# Designing a minibinder against an alphaproteobacterial heme-binding protein

Target, a heme-binding protein from Alphaproteobacteria: MSLTIRTQAVISYATAADLVQGALSHAEDNGWAVAAVAVDPWGAVVASGRMDGVPAPILEFATDKAYTAILGKPTRDFNERMSSGKGLELGMVNRPRLCAWEGGLPVYVEGVLIGALGVSGAAGPEDAACATVAVARLQAD

Starting binder: MSLSSRRMRIVIILTSYEIMVVIFRGKKAQVIYLSPKKKEEKEKVLELAREAVKEGIKVTLVHDSEVKKKDPEFLRELEEILKKQ

Backbone model:
Amino acid sequence: MSLTIRTQAVISYATAADLVQGALSHAEDNGWAVAAVAVDPWGAVVASGRMDGVPAPILEFATDKAYTAILGKPTRDFNERMSSGKGLELGMVNRPRLCAWEGGLPVYVEGVLIGALGVSGAAGPEDAACATVAVARLQAD
Amino acid sequence: MSLSSRRMRIVIILTSYEIMVVIFRGKKAQVIYLSPKKKEEKEKVLELAREAVKEGIKVTLVHDSEVKKKDPEFLRELEEILKKQ
């Protein structure tokens, strides 16, 4: 039996920083104040940003949303599953990093998960829009 | 709102769980959420893509790892439309 390895594409710092700035820019354009966090496929923070006046706990919420999105689905859809009435939310009690609030979005390139972006500080749909616009803008270029 | 604007760009983020259509007009952006589980909503996405291509609006497609397995026909139809840009 021989040693085997695998390789995995991972979000670069430059891309992570651009995602964060894109989310904050969209929030600014709409008069919202948010924090945004981009993580790698293991949920480690690669870049973060917090708009002036946004409390530090909001940055932690954004981090948790990004972490949760590494499971491969937007946190809105994770919320829908946890709320399905099958008792799944009971498993979240001792998973302190999981966050089922809208605003987390996985980042894919050619179908491969390379990281995730989380946004917090506005209403849930507004947080989600900031994340969605940031990812879309980077991929439109 | 007209799809004929030359400053418009569209990004379609296609997942097994939701379809996110992001319409850019310069710096402004609008997000439309559609369900990949509803045939009529998937048809709306295809028609939007056809109209955008006809009007010369650039459309970029992004998808997750599961879409090809779970909805290969929709992915293929969308890709065919976008090859005409």

All structures and mutation effects described here are computed predictions, not measurements.

## 1. Positions 17 and 20

With aspartate in place of both Tyr17 and Met20, the binder ranks higher than the starting design. Tyr17 rested against target Lys73 and Asp77; Asp17 adds a salt bridge to the lysine. Asp20 keeps methionine's contact with target Thr132 but not Leu105. Elsewhere, binder Tyr33 gains a hydrogen bond to Thr132, while binder Arg9 loses its salt bridge to target Asp141. The new polar pairings may outweigh the losses. This variant becomes the reference, the best design so far, on which further mutations are made.

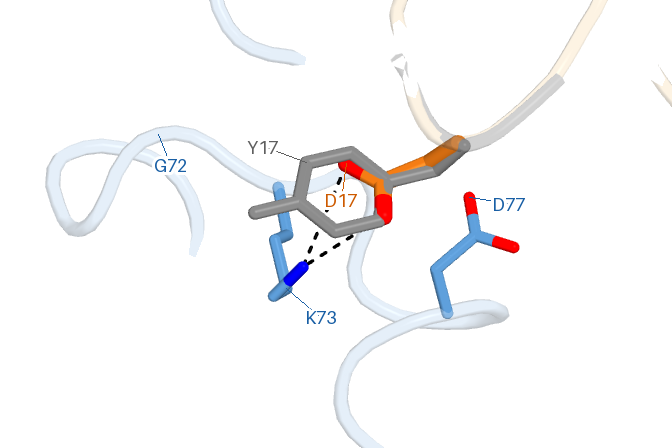
Aspartate in place of Tyr17 near target Gly72, Lys73 and Asp77, with the old side chain gray, the new one orange and target residues blue. The close-ups each come from a single predicted structure, whose polar contacts are dashed; the description keeps to bonds found in a majority of the models.

## 2. Positions 11, 60 and 64

This variant has tryptophan in place of Val11, isoleucine in place of Thr60 and tyrosine in place of Asp64, and it ranks far below the reference. Val11 sat against target Ala136 and Ala140, Thr60 grazed target Gln139 and Ala140, and Asp64 met target Tyr108. The variant cannot be placed reliably, so its contacts are unknown. Crowding by the larger side chains is one possible cause.

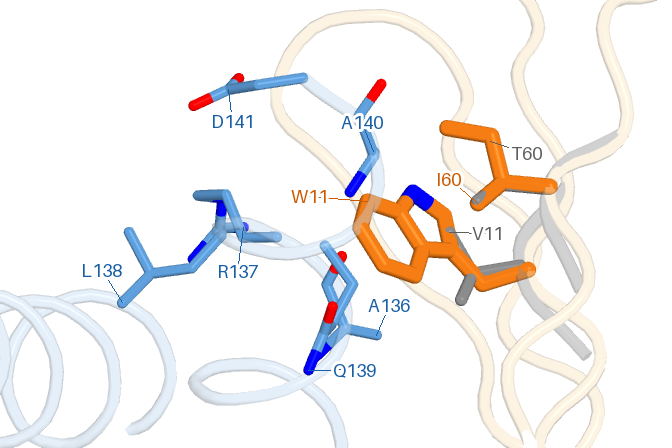
Tryptophan in place of Val11 and isoleucine in place of Thr60, laid onto the reference pose beside target Ala136, Gln139 and Ala140.

## 3. Positions 11 and 18

Glutamine in place of Val11 and leucine in place of Glu18 make the modelled interaction much weaker. Gln11 still touches target Ala136 but loses Ala140. Leu18 lies against target Pro74 and Arg76 but, being uncharged, cannot keep glutamate's salt bridge to the arginine. Contacts with target Tyr108 and Gln139 also disappear. Both mutations look mismatched: one brings a polar group to alanines, the other a hydrocarbon to a charged patch.

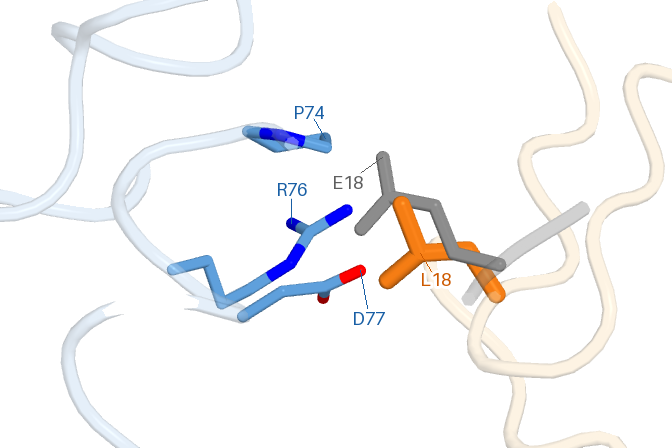
Leucine in place of Glu18, with target Pro74, Arg76 and Asp77.

## 4. Positions 27 and 33

With arginine in place of Lys27 and isoleucine in place of Tyr33, the modelled interface deteriorates sharply. Tyr33, on the third strand, leaned on target Arg76 and hydrogen-bonded to target Thr132 and the backbone of Ala128 and Ala129. The shorter Ile33 hardly reaches Arg76. Arg27 gains a salt bridge to target Asp29 and a backbone hydrogen bond to target Arg137, but these apparently cannot make up for the missing ring.

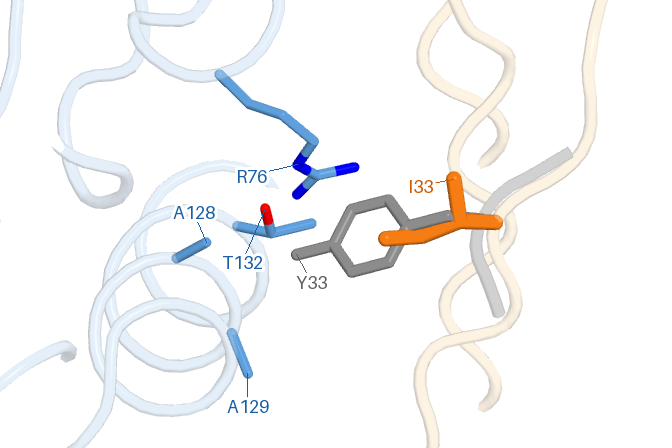
Isoleucine in place of Tyr33, with target Arg76, Ala128, Ala129 and Thr132.

## 5. Positions 11 and 22

A variant with threonine in place of Val11 and serine in place of Val22 ranks far lower. The valines, on neighbouring strands, both touched target Ala136. Thr11 keeps that contact and adds a hydrogen bond to the alanine's backbone, whereas Ser22 only brushes it and target Thr132. Burying hydroxyl groups costs them their water partners, so this helix face probably suits nonpolar side chains better.

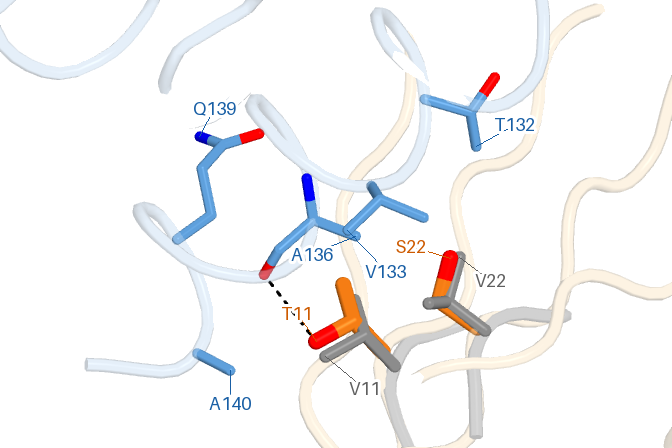
Threonine in place of Val11 and serine in place of Val22, near target Thr132, Ala136 and Ala140.

## 6. Positions 24, 63 and 64

Given glutamine in place of Phe24 and tyrosine in place of both His63 and Asp64, the modelled interaction gets much weaker. Phe24 covered target Ala136 and Arg137, His63 skimmed target Gly111, and Asp64 touched target Tyr108. No dependable pose emerges to show what replaces these contacts. Variant 2 also carried Tyr64, which casts suspicion on that residue without isolating it.

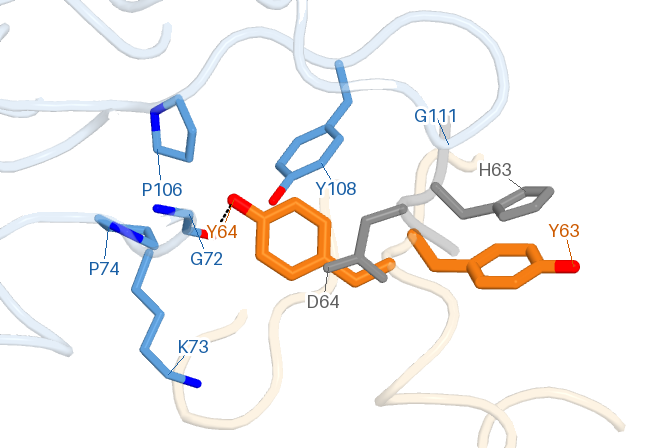
Tyrosine in place of both His63 and Asp64, near target Pro106, Tyr108 and Gly111.

## 7. Positions 18 and 31

Glutamine in place of Glu18, together with tyrosine in place of Val31, ranks far below the reference. Gln18 stays against target Arg76 but gives up the salt bridge and its contacts with target Pro74 and Asp77. Tyr31 meets target Ala129 and Thr132, as valine did. Its extra bulk may disturb nearby binder Tyr33, whose hydrogen bond to Thr132 vanishes. Binder Asp64 also leaves target Tyr108.

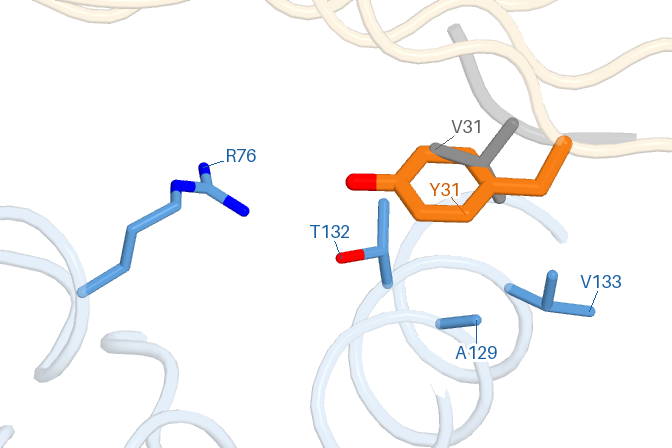
Tyrosine in place of Val31, with target Ala129, Thr132 and Val133.

## 8. Positions 17 and 18

With tyrosine in place of Asp17 and glutamine in place of Glu18, the modelled interaction gets weaker. Salt bridges to target Lys73 and Arg76 give way to simple contacts: Tyr17 with target Asp77 and Glu80, and Gln18 with Arg76. Binder Tyr33 also loses its Arg76 contact and its hydrogen bond to target Thr132. The lost charge pairing plausibly contributes, although salt bridges appear elsewhere.

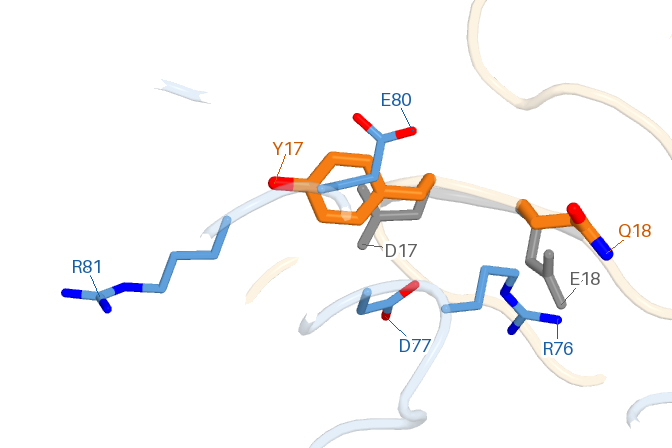
Tyrosine in place of Asp17 and glutamine in place of Glu18 near target Arg76, Asp77 and Glu80, with the old binder laid onto the new pose.

## 9. Positions 24, 63 and 65

Here the binder has histidine in place of Phe24, leucine in place of His63 and threonine in place of Ser65, and the modelled interface deteriorates severely. Its placement is too uncertain to read contacts from. His63 and Ser65 only grazed target Gly111, while Phe24 lay against target Ala136 and Arg137, so the smaller, more polar ring at position 24 is a reasonable suspect.

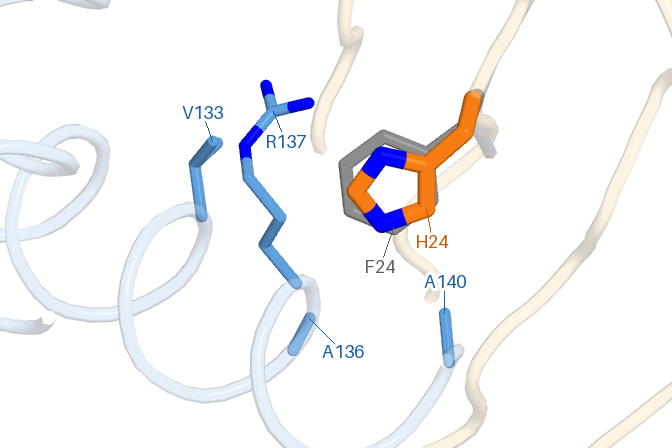
Histidine in place of Phe24, with target Val133, Ala136, Arg137 and Ala140.

## 10. Positions 15 and 33

Methionine in place of Thr15 and phenylalanine in place of Tyr33 make the modelled interaction stronger. Thr15 had no consistent partner, whereas Met15 reaches from the first strand to the nonpolar target residues Pro74 and Leu105. Phe33 sheds tyrosine's hydrogen bonds and settles against target Ala128. Set beside variant 4, this suggests that the ring matters more than the hydroxyl. Both mutations enter the reference.

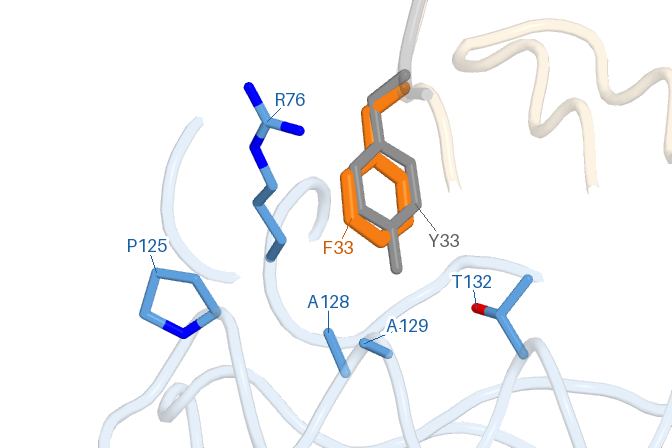
Phenylalanine in place of Tyr33, with target Arg76, Ala128, Ala129 and Thr132.

## 11. Positions 9 and 11

With isoleucine in place of both Arg9 and Val11, the variant ranks lower. Ile9 removes a positive charge from beside target Arg137 but finds no lasting partner. Ile11 keeps target Ala136 and Ala140 and adds Gln139. These changes look harmless or helpful, so the contacts do not explain the result.

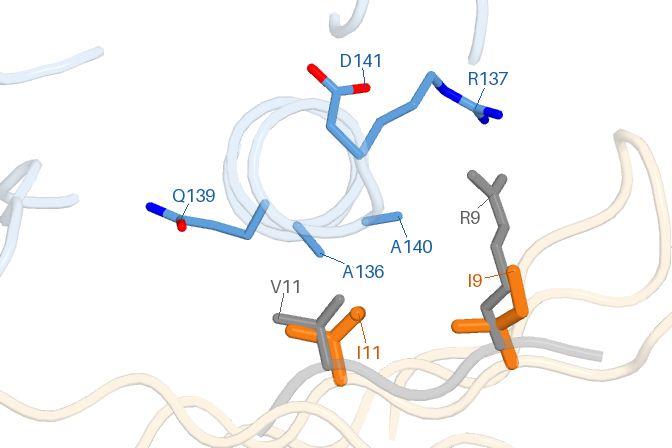
Isoleucine in place of both Arg9 and Val11, near target Ala136, Arg137, Gln139 and Ala140.

## 12. Positions 24 and 27

When glutamine stands in place of Phe24 and arginine in place of Lys27, the modelled interface deteriorates. Phe24 spanned target Ala136, Arg137 and Ala140; Gln24 retains only the arginine. Arg27 again forms a salt bridge with target Asp29 and a backbone hydrogen bond to Arg137. Polar links from this loop seem a poor exchange for nonpolar cover on the target helix.

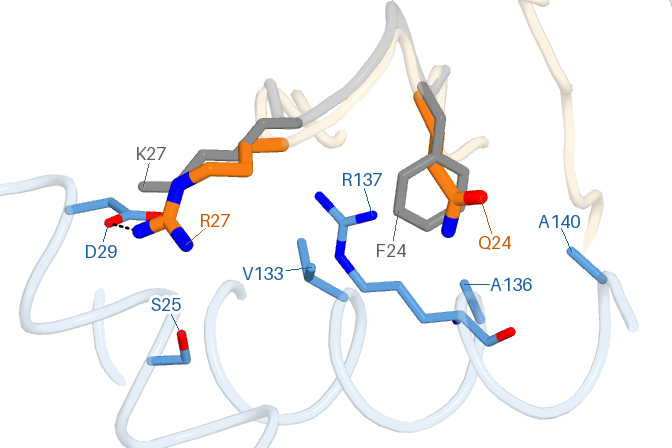
Glutamine in place of Phe24 and arginine in place of Lys27, near target Asp29, Ala136 and Arg137.

## 13. Positions 15 and 65

Glutamate in place of Met15 and tyrosine in place of Ser65 weaken the modelled interaction. Glu15 keeps target Pro74, loses Leu105 and brings a negative charge close to target Asp77. Tyr65 loses the backbone-to-backbone hydrogen bond that serine made with target Gly111. Repulsion, reduced packing and the missing bond could each contribute.

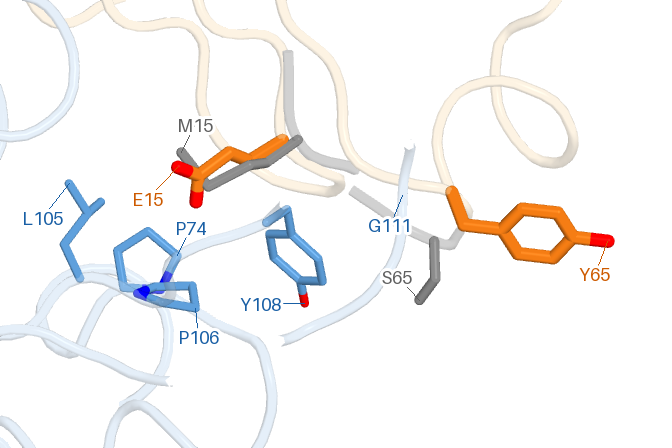
Glutamate in place of Met15 and tyrosine in place of Ser65, near target Pro74, Leu105 and Gly111.

## 14. Positions 17 and 64

With glutamate in place of Asp17 and serine in place of Asp64, the ranking is essentially unchanged. The longer acid preserves the salt bridge to target Lys73, and Ser64 touches target Tyr108 as aspartate did. Position 64 therefore seems not to need a charge. The reference stays as it is.

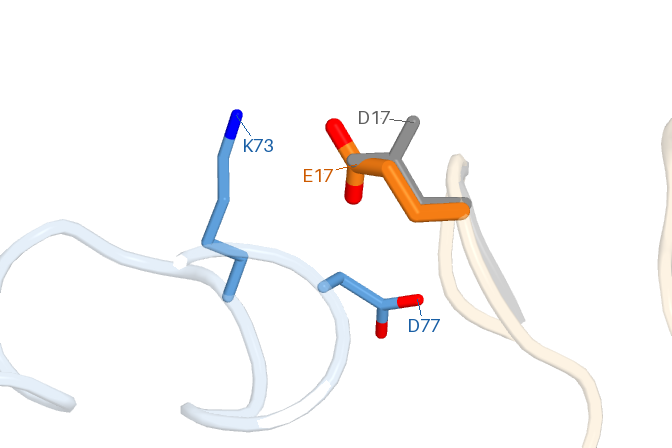
Glutamate in place of Asp17, with target Lys73 and Asp77.

## 15. Positions 18 and 64

Serine in place of Glu18 and glutamate in place of Asp64 leave the modelled interaction about as strong as before. Glu18 paired with target Arg76 but sat near the like-charged Asp77; Ser18 hydrogen-bonds to both, and binder Asp20 takes over the salt bridge. Leucine and glutamine showed no such compensation. Glu64 adds a hydrogen bond to target Tyr108. Neither mutation is carried forward from this variant.

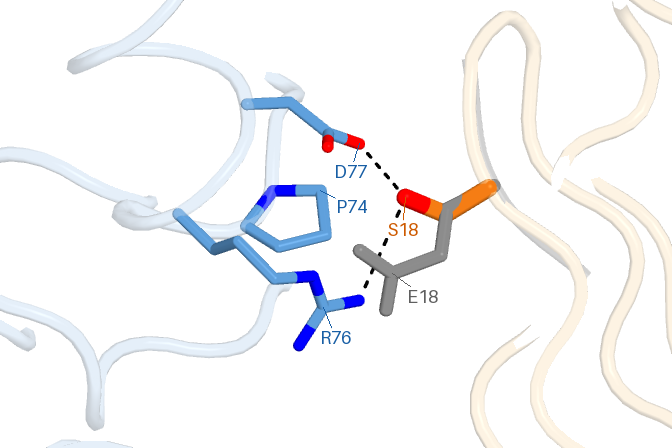
Serine in place of Glu18, with target Pro74, Arg76 and Asp77.

## 16. Positions 52, 64 and 75

This variant carries valine in place of Ala52, proline in place of Asp64 and phenylalanine in place of Leu75, and it ranks lower. Pro64 loses aspartate's contact with target Tyr108. Positions 52 and 75 lie in binder helices and have no regular target partner before or after, so any effect of theirs is presumably indirect, perhaps through the binder's own packing.

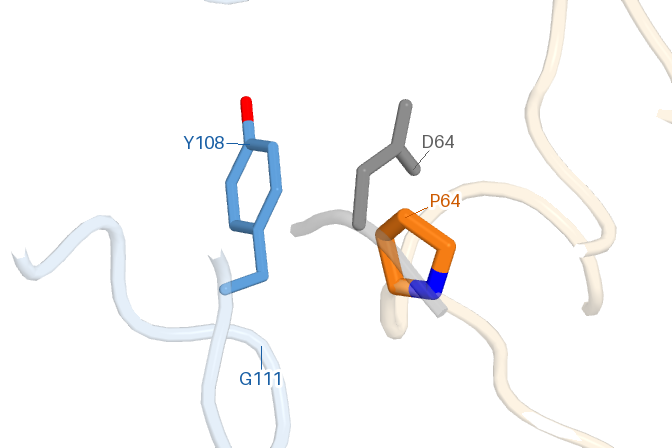
Proline in place of Asp64, with target Tyr108 and Gly111.

## 17. Positions 15, 18 and 64

With isoleucine in place of Met15, serine in place of Glu18 and proline in place of Asp64, the modelled interface improves. Ile15 keeps target Pro74 and trades Leu105 for Pro106 and Tyr108. Ser18 replaces its predecessor's salt bridge with hydrogen bonds to target Arg76 and Asp77. Binder Ser16 now also bonds to Asp77, although binder Asp17 loses its bridge to target Lys73.

Pro64 touches Tyr108 this time, so its behaviour appears to depend on the accompanying mutations. Serine at 18 brought no net gain in variant 15, which hints at a role for Ile15 or the combination. All three mutations join the reference.

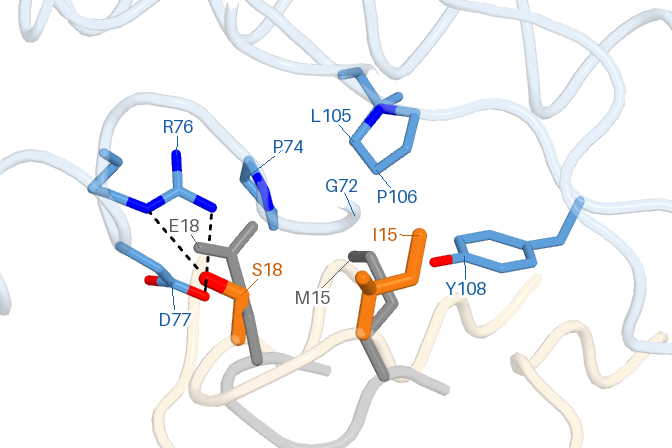
Isoleucine in place of Met15 and serine in place of Glu18, near target Pro74, Arg76, Asp77, Pro106 and Tyr108.

## 18. Positions 15, 33 and 64

Threonine in place of Ile15, tyrosine in place of Phe33 and aspartate in place of Pro64 restore three starting residues, and the modelled interaction gets much weaker. Thr15 abandons target Pro74, Pro106 and Tyr108. Tyr33 keeps target Arg76 but loses Ala128 and Ala129, while Asp64 still meets Tyr108. Binder Ser16 loses its contacts as Asp17 regains its bridge to target Lys73. Reduced nonpolar packing is a likely cause.

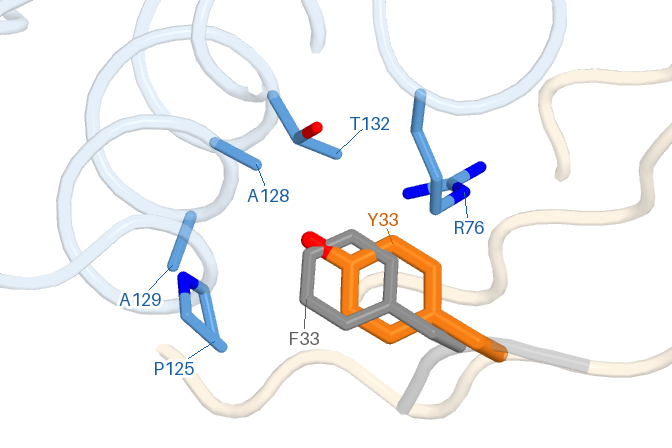
Tyrosine in place of Phe33, with target Arg76, Ala128 and Ala129.

## What the predictions favor

The best design is variant 17, which ranks far above the start and has a confidently predicted interface: MSLSSRRMRIVIILISDSIDVVIFRGKKAQVIFLSPKKKEEKEKVLELAREAVKEGIKVTLVHPSEVKKKDPEFLRELEEILKKQ

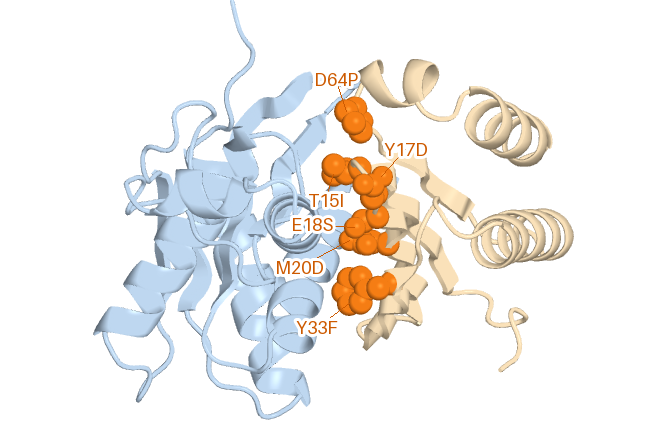
The final complex, with the target pale blue, the binder pale orange and side chains that differ from the start as orange spheres.

It carries Ile15, Asp17, Ser18, Asp20, Phe33 and Pro64. Because mutations always came in groups, the preferences of single positions remain inferences.

The predictions favor a nonpolar sheet face against the target helix running through Ala128, Thr132 and Ala136: compact side chains at binder positions 11, 13, 22 and 31, and phenylalanine at 24 and 33. They also favor a hydrophobic residue at 15 that reaches target Pro74 and the nearby strand.

Near target Lys73, Arg76 and Asp77, they favor serines or suitably placed acids at binder positions 16, 17, 18 and 20. Position 64 accepts several modest side chains against target Tyr108, while binder Ser65 hydrogen-bonds to target Gly111.

They disfavor polar or bulkier replacements for the valines, loss of either phenyl ring, threonine or glutamate at 15, tyrosine at 64, and removal of the acid at 18 without new polar contacts to replace it.